Designing a minibinder against a recombinase-like zinc beta ribbon protein

The target is a recombinase-like zinc beta ribbon protein from Eubacteriales.

Target sequence: MNMEGFHSGAPNLCRVCVDAWAGGEVTGRLYHCYSRQPEPICRTSDVLDSIDRLCDRLNYPARTQQPRHFGPAKPKPQTTQKKVEPQMTRQELAEQKGKMATFVVHVMYRQHSTWQGSVTWAETGEKANFRSALELIKLMDSAVDATLEDESPPQDETNLAQPTNPVREETDYET

Starting binder sequence: SRLLRLKREARRLKRIANRLDREVDAAEAANDPKAHRLTVQFFDYTTLHKVVKNKVRRLRRRLGLGDDDSDLEAN

Predicted starting complex, target first:
């Protein structure tokens, strides 16, 4: 089966539910459509490992390079099963929340042994692109830091999220 | 009318998300490659809906209203 299966939904979207982040350690759960059980998160590497395993299981997005390693070669080719069936509905996935923060992570490319994609901070609707797994972690860390500082409400809370796109009159000016 | 405008916006965003959910189901059933983009849009709109609902909740608190609507609209 070729890569046309990646158009049959958004198979590798993950919802990272953060309950606590202290001392560089994160706790929470990671959800995706292909398991009823969330994956426990006890440290930042668990987030990355869980996402990477899901992408390998789905063979999406494809890697452009084999992972390098020390030690003897591991002759376990990735002969993954093709048909992976969803076990959680989109609505059920959309309801999952962390106590501190919730992130929707979409790894779109795994090029040159790195990741590229987008992450949405669900509580604010703010979306950012990342060009590496480290950048993803730093983005999530910054959102948690902002949440901890948000114990006093901002002085202006009338800034609305607009569903209609702004008019395209604003080009790249910074005058 | 700011509170009323926000409430209308939340309802509109919810309707869009519900429509997208149905469109994803149809696209998946047809093996249509647009299912991927529709799914991303679905999650985007559910996120926007929740953000606007939270703005309604915060505005209601600032105005001294309860957890539900009161007549603070100035039409």
């Amino acid at each position: 089966m070729n890569m046309e299966g990646f158009h049959s939904g958004a198979p590798n979207l993950c919802r990272v539910c953060v309950d606590a982040w202290a001392g560089g350690e994160v706790t929470g759960r990671l959800y995706h459509c292909y398991s009823r059980q969330p994956e426990p998160i006890c440290r930042t590497s668990d987030v990355l490992d869980s996402i990477d395993r899901l992408c390998d299981r789905l063979n999406y997005p494809a890697r452009t390079q084999q992972p390098r390693h020390f030690g003897p070669a591991k002759p376990k080719p990735q002969t993954t099963q093709k048909k992976v069936e969803p076990q959680m509905t989109r609505q059920e996935l959309a309801e999952q929340k962390g106590k501190m923060a919730t992130f929707v992570v979409h790894v779109m490319y795994r090029q040159h042994s790195t990741w590229q994609g987008s992450v949405t901070w669900a509580e604010t609707g703010e979306k950012a692109n990342f060009r590496s797994a480290l950048e993803l972690i730093k983005l999530m860390d910054s959102a948690v830091d902002a949440t901890l500082e948000d114990e006093s409400p901002p002085q202006d809370e009338t800034n609305l999220a607009q569903p209609t796109n702004p008019v395209r009159e604003e080009t790249d000016y910074e005058t | 009318s700011r509170l009323l405008r926000l409430k209308r916006e939340a309802r509109r965003l919810k309707r869009i998300a519900n429509r997208l959910d149905r469109e994803v189901d149809a696209a998946e059933a047809a093996n249509d490659p647009k299912a991927h983009r529709l799914t991303v849009q679905f999650f985007d709109y559910t996120t926007l809906h929740k953000v606007v609902k939270n703005k309604v909740r915060r505005l209601r608190r600032r105005l001294g209203l309860g957890d539900d609507d009161s007549d603070l609209e100035a039409n």

All structures and binding effects here are computed rather than measured, so they may be mistaken.

Candidate 1 is p.Thr39Val/p.Phe43Trp. On the binder's second helix, Thr39 touches target Ala10, and Phe43 lies against target Leu13, Arg90, Leu93 and Ala94. Would these substitutions make the binder better?

Result: Probably not; predicted binding looks far worse, and no reliable binding arrangement emerges. Tryptophan may be too bulky for this largely hydrophobic site, though its effect cannot be separated from valine's. The starting sequence remains the working design, the one on which new candidates are built.

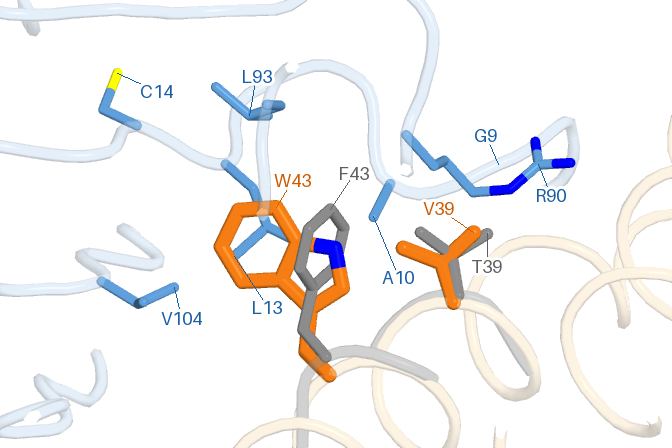
Binder p.Thr39Val/p.Phe43Trp is overlaid on the earlier pose, with old side chains gray, new ones orange and target residues, including Ala10, Leu13 and Leu93, blue. In every panel, a dashed line is a polar contact in that particular model; the text goes by what most predictions agree on, which may be fewer bonds.

Candidate 2 is p.Val24Asp/p.Val40Asn/p.Arg62Asn. Binder Val24, on the first helix, touches target Arg90. On the second, Val40 grazes target Ala10, His106 and Lys127, while Arg62 has no lasting contact. How would you characterise the predicted outcome?

Result: Greatly impaired binding is predicted, and the binder cannot be placed with confidence. Burying polar groups where two valines sat may be costly, even with aspartate near a positive arginine.

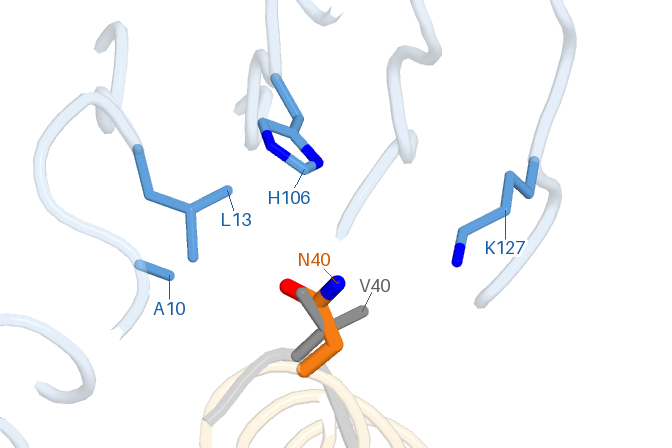
Binder p.Val40Asn is overlaid on the earlier pose beside target Ala10, Leu13, His106 and Lys127.

Candidate 3 is p.Arg5Ile/p.Glu28Arg/p.His36Leu. On the binder's first helix, Arg5 has no regular partner and Glu28 forms a salt bridge with target Arg90. Second-helix His36 touches target Pro11 and Tyr60. What outcome would you anticipate?

Result: A decline in predicted binding. The binder shifts, and its Leu36 keeps the histidine's partners. Its Arg28 touches target Gly9 and Pro86 but brings positive charge close to target Arg90. Exchanging attraction for repulsion is a plausible cause.

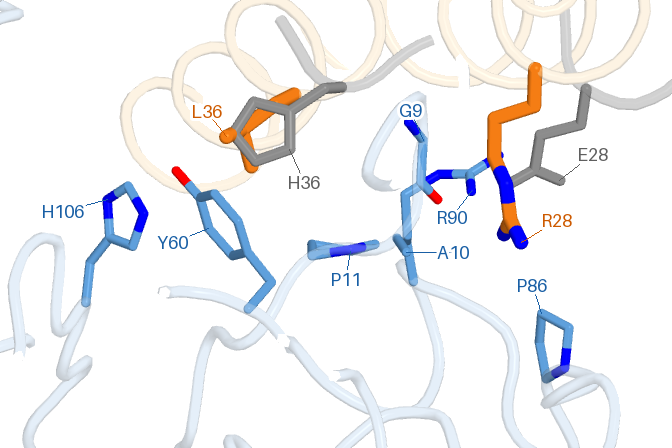
Binder p.Glu28Arg/p.His36Leu is shown with target Gly9, Pro11, Tyr60, Pro86 and Arg90.

Candidate 4 is p.Val24Thr/p.Lys50Glu. Binder Val24 rests against target Arg90, while Lys50, on the second helix, makes no persistent contact. Is this variant expected to weaken or strengthen the association?

Result: It is predicted to strengthen it. In a shifted pose, binder Thr24, similar in shape to valine, still touches target Arg90, and binder Glu50 forms a salt bridge with target Lys97. That charge pairing may explain the gain, although binder Arg57 also approaches the positive lysine. Both substitutions enter the working design.

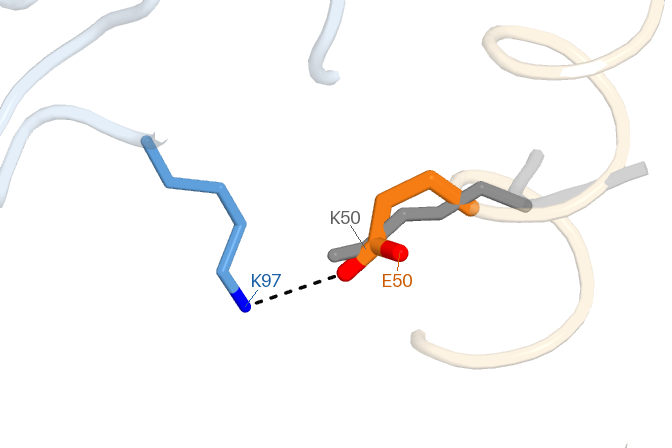
Binder p.Lys50Glu is shown with target Lys97.

Candidate 5 is p.Thr39Ala/p.Val40Leu/p.Asn54Arg, all on the second helix. Binder Thr39 now touches target Gly9 and Ala10, hydrogen-bonding to the glycine's backbone. Binder Val40 skims target Ala10, His106 and Lys127, and binder Asn54 lacks a steady partner. Would you classify this variant as affinity-enhancing, affinity-reducing or neutral?

Result: Affinity-enhancing, by prediction. Binder Ala39 meets target Gly9 and Pro11, Leu40 reaches target Pro11, Leu13 and His106, and Arg54 touches target Glu123. As the binder shifts, its Glu28 trades the salt bridge with target Arg90 for a hydrogen bond to the backbone of target Gly9. A small residue beside a longer hydrophobic one may fit this target loop better. All three substitutions join the working design.

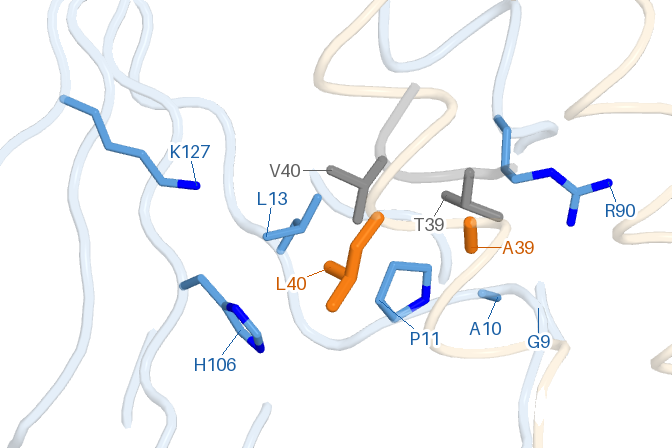
Binder p.Thr39Ala/p.Val40Leu is shown with target Gly9, Ala10, Pro11, Leu13 and His106.

Candidate 6 is p.Thr24Glu/p.Phe42Ile/p.Thr46Ile. Binder Thr24 touches target Gly9 and Arg90. On the second helix, Phe42 covers target Arg90, Gln91 and Ala94, and binder Thr46 touches the same alanine. Would these substitutions improve the binder?

Result: Probably not; the prediction is far worse, with no dependable pose. Glutamate may fit poorly at position 24, echoing the earlier aspartate, and isoleucine may fail to replace the broad face of binder Phe42.

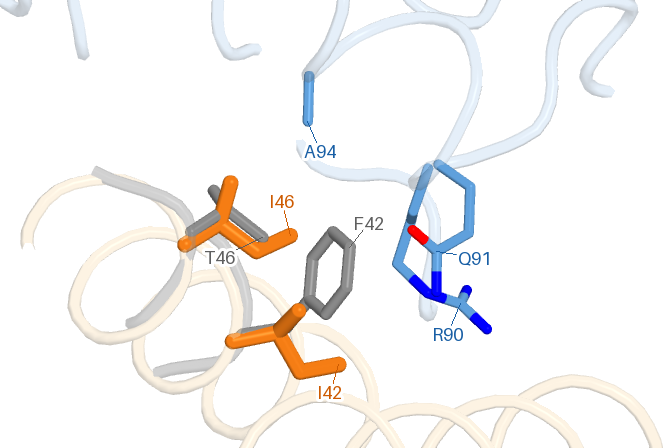
Binder p.Phe42Ile/p.Thr46Ile is overlaid on the earlier pose beside target Arg90, Gln91 and Ala94.

Candidate 7 is p.Glu9Tyr/p.Val52Met/p.Arg58Asn. The binder's first-helix Glu9 and second-helix Val52 have no stable contacts, and its Arg58 brushes target Glu157 and Leu160. How would you characterise the predicted outcome?

Result: Essentially unchanged binding is predicted. Binder Tyr9 and Met52 both reach target Leu160, and the tyrosine also touches target Ala161 and hydrogen-bonds to its backbone. Extra contacts with this C-terminal stretch apparently add little, and the working design stays as it is.

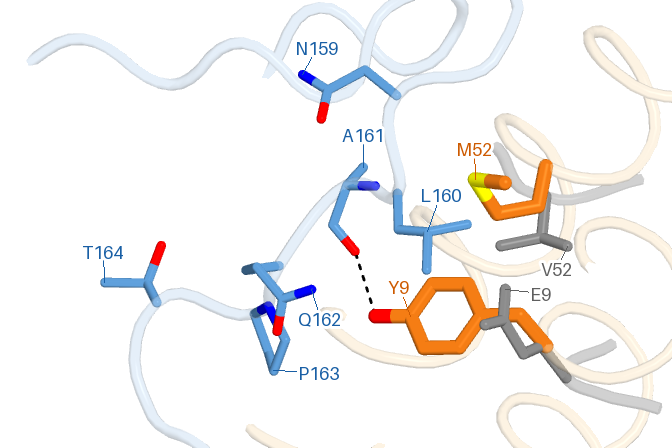
Binder p.Glu9Tyr/p.Val52Met is shown with target Asn159 through Thr164.

Candidate 8 is p.Glu23Tyr/p.Arg58Ile. Binder Glu23, on the first helix, lies against target Tyr173, and binder Arg58 only just reaches target Glu157 and Leu160. What would you anticipate for binding?

Result: Essentially no predicted change. Neither new side chain holds a contact, and binder Arg54 leaves target Glu123 as the pose moves. These contacts seem dispensable. Neither substitution is kept.

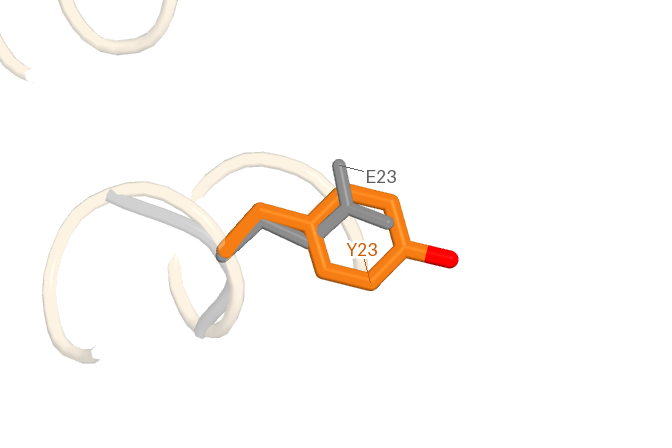
Binder p.Glu23Tyr is shown with the old binder overlaid on the new pose and no target residue near enough to draw.

Candidate 9 is p.Phe43Leu/p.Thr46Lys/p.Leu59His, all on the second helix. Binder Phe43 sits among target Pro11, Leu13, Arg90, Leu93 and Ala94. Binder Thr46 touches that alanine, and binder Leu59 has no regular partner. Is the association expected to weaken or strengthen?

Result: It is predicted to weaken greatly. The binder moves, and although its Lys46 still touches target Ala94, its Leu43 meets only target Leu13 and Val104. Leucine probably cannot fill the aromatic ring's place, though the other substitutions may contribute.

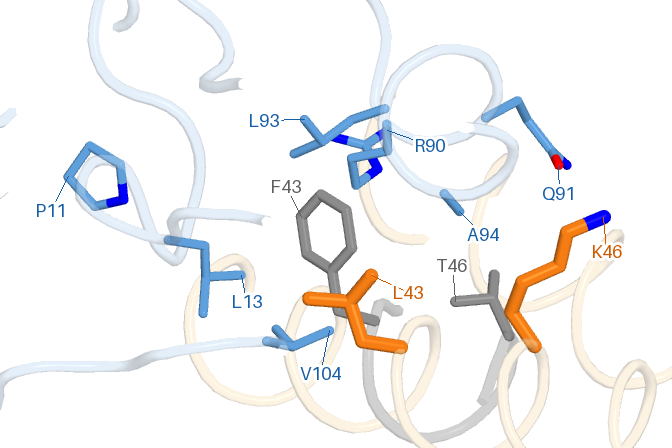
Binder p.Phe43Leu/p.Thr46Lys is shown with target Pro11, Leu13, Arg90, Leu93, Ala94 and Val104.

Candidate 10 is p.Glu28Lys/p.Asp44Asn. Binder Glu28 hydrogen-bonds to target Ser8 and the backbone of target Gly9, while second-helix Asp44 grazes target Lys127. Is this variant likely to be affinity-enhancing, affinity-reducing or neutral?

Result: Strongly affinity-reducing, as computed. In the shifted pose, binder Lys28 merely brushes target His7 and Pro86, and binder Asn44 holds no contact. Lysine cannot accept hydrogen bonds as glutamate does, which may loosen the hold on this loop and would also fit the decline with arginine here.

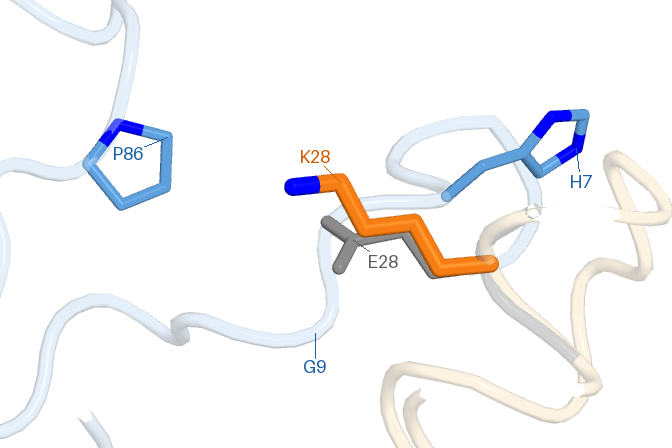
Binder p.Glu28Lys is shown near target His7, Gly9 and Pro86, with the old binder overlaid on the new pose.

Candidate 11 is p.Glu23Phe/p.Tyr45Phe. Binder Glu23 touches target Tyr173, and second-helix Tyr45 rests on target Pro166. Would this pair make the binder better?

Result: Probably not; predicted binding looks unchanged. The pose shifts and neither phenylalanine keeps a contact, again suggesting that the target's C-terminal stretch contributes little. The working design is retained.

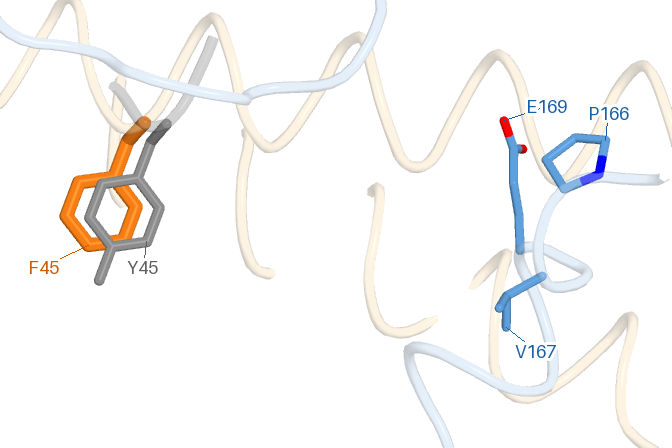
Binder p.Tyr45Phe is shown with target Pro166, Val167 and Glu169.

Candidate 12 is p.Ile16Tyr/p.Arg58His. Binder Ile16, on the first helix, skims target Glu174, and binder Arg58 lightly meets target Glu157 and Leu160. How would you characterise the expected binding?

Result: About the same, by prediction. After a shift, binder Tyr16 has no lasting partner and binder His58 just grazes target Pro154. There is probably little to lose at such marginal positions, and neither substitution is adopted.

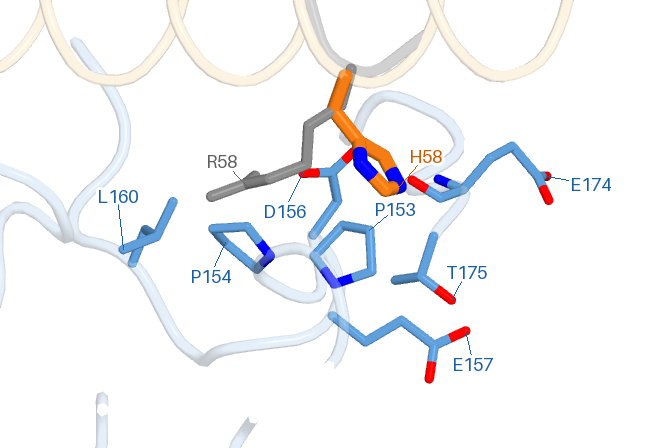
Binder p.Arg58His is shown with target Pro154, Glu157 and Leu160.

Candidate 13 is p.Leu6Tyr/p.Ala39Gln. Binder Leu6, on the first helix, makes no consistent contact, while binder Ala39 sits against target Gly9 and Pro11. If you tried this pair, what would you anticipate?

Result: A large decline in predicted binding. Binder Tyr6 finds no partner, and Gln39 meets target Ala10 and Arg90. The binder shifts, so its Thr24 and Glu28 lose target Gly9 and its Leu40 loses target Pro11, although Glu28 regains its original salt bridge. Glutamine probably takes too much room for the loop to lie close.

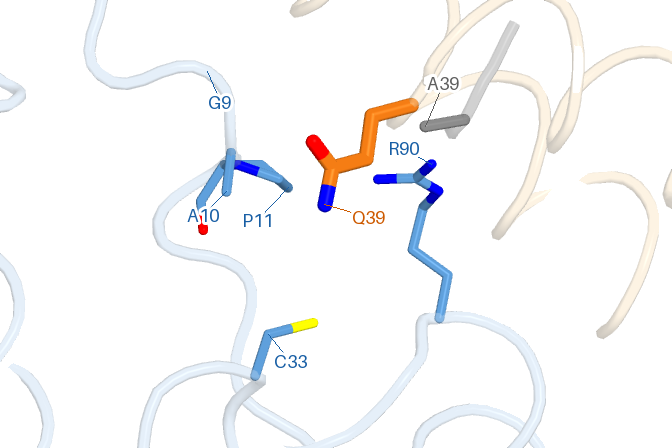
Binder p.Ala39Gln is shown with target Gly9, Ala10, Pro11 and Arg90.

Candidate 14 is p.Asp21Ala/p.Glu50Gln. Binder Asp21, on the first helix, makes a salt bridge and a backbone hydrogen bond with target Arg90 and touches target Gln91. Binder Glu50 pairs with target Lys97. Would you expect a weaker or stronger association?

Result: A much weaker one is predicted. The binder moves, its Ala21 keeps only target Gln91, and its Gln50 hydrogen-bonds to target Arg15 and the backbone of target Ala94. Losing both salt bridges probably outweighs the contacts gained elsewhere, though the share of each is unknown.

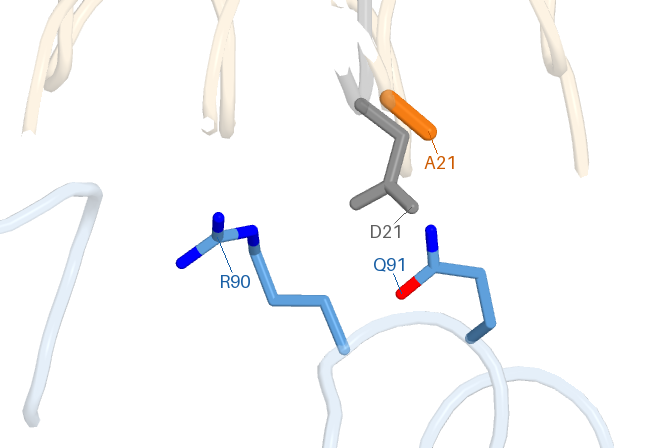
Binder p.Asp21Ala is shown with target Arg90 and Gln91.

Candidate 15 is p.Leu4Glu/p.Ala39Ser. Binder Leu4, early in the first helix, has no steady partner, and binder Ala39 touches target Gly9 and Pro11. Would you class this variant as affinity-enhancing, affinity-reducing or neutral?

Result: Neutral, as modelled. Despite a shift, binder Ser39 keeps both of alanine's partners. Set beside glutamine, this suggests that small size matters more here than polarity. The working design keeps Leu4 and Ala39.

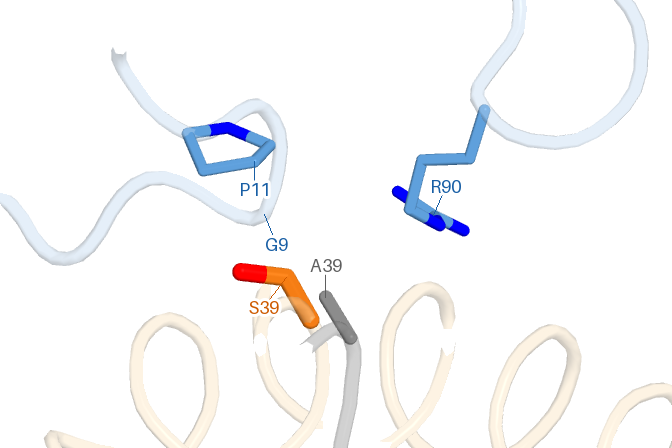
Binder p.Ala39Ser is shown with target Gly9, Pro11 and Arg90.

Candidate 16 is p.His36Arg/p.Thr46Ala. Binder His36 now lies against target Met3, Phe6, His7 and Pro11, and binder Thr46 touches target Ala94. Would these substitutions give a better binder?

Result: Probably not; the prediction looks unchanged, and neither is kept. Binder Arg36 moves to target Tyr60, and binder Ala46 scarcely reaches target Ala94. New contacts may compensate: binder Glu28 meets target Phe6, and binder Asn31 hydrogen-bonds to the backbones of target Gly5 and His7.

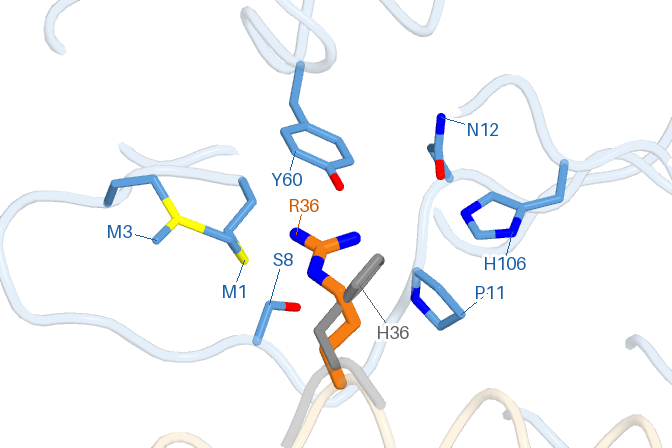
Binder p.His36Arg is shown with target Met3, Ser8, Pro11 and Tyr60.

Candidate 17 is p.Arg15Val/p.Phe43Val. Binder Arg15, on the first helix, has no persistent contact, whereas binder Phe43 nestles among target Pro11, Leu13, Arg90, Leu93 and Ala94. How would you characterise the predicted outcome?

Result: Severely impaired binding is predicted. Binder Val43 touches only target Val104, and binder Thr24 and His36 lose loop contacts as the pose changes. Since position 15 has no partner before or after, the missing aromatic ring is the likely cause.

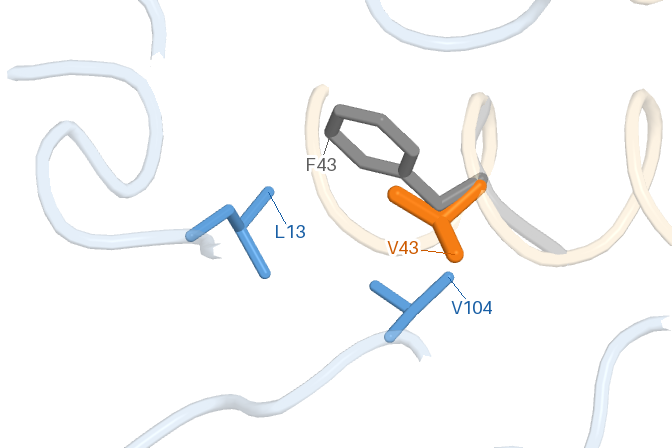
Binder p.Phe43Val is shown near target Leu13 and Val104, with the old binder overlaid on the new pose.

Candidate 18 is p.Glu9Gln/p.His36Arg. Binder Glu9 lacks a regular partner, and binder His36 touches target Met3, Phe6, His7 and Pro11. What outcome for binding would you anticipate?

Result: Essentially no change is predicted. Binder Gln9 stays unpartnered, and binder Arg36 again settles against target Tyr60 in a shifted pose. Position 36 seems to tolerate this exchange of partners. The working design stands.

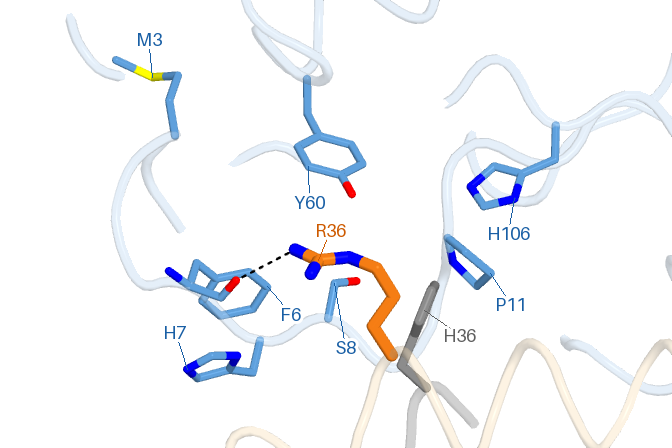
Binder p.His36Arg is shown with target Met3, Phe6, His7, Pro11 and Tyr60.

The best design overall is candidate 5, which carries p.Val24Thr/p.Thr39Ala/p.Val40Leu/p.Lys50Glu/p.Asn54Arg. It is predicted to bind far better than the starting binder, and its interface is modelled with confidence.

Final binder sequence: SRLLRLKREARRLKRIANRLDRETDAAEAANDPKAHRLALQFFDYTTLHEVVKRKVRRLRRRLGLGDDDSDLEAN

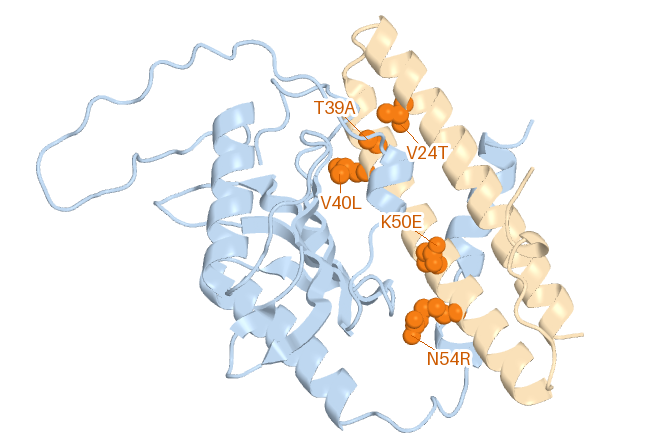
The whole final complex is shown with the target pale blue, the binder pale orange and the side chains that differ from the start as orange spheres.

The predictions favor a hydrophobic centre on the binder's second helix. Binder Phe43 sits among target Pro11, Leu13, Arg90, Leu93 and Ala94, supported by binder Leu40 and Phe42. A small alanine or serine at binder position 39 appears to let the target's Gly9 to Pro11 loop lie close.

Around that centre they favor acidic binder side chains: Asp21 and Asp25 for target Arg90, Glu50 for target Lys97, and Glu28 for hydrogen bonds to target Ser8 and Gly9. Binder position 24 seems to suit a compact, uncharged residue such as threonine, while position 36 accepts histidine or arginine. Contacts with the target's C-terminal stretch make little predicted difference.

Because the substitutions come in groups, each one's role remains an inference. With that caution, the predictions argue against tryptophan, leucine or valine at binder position 43, glutamine at 39, asparagine at 40, isoleucine at 42, an acid at 24, a positive charge at 28, and removing the acids at 21 and 50 together.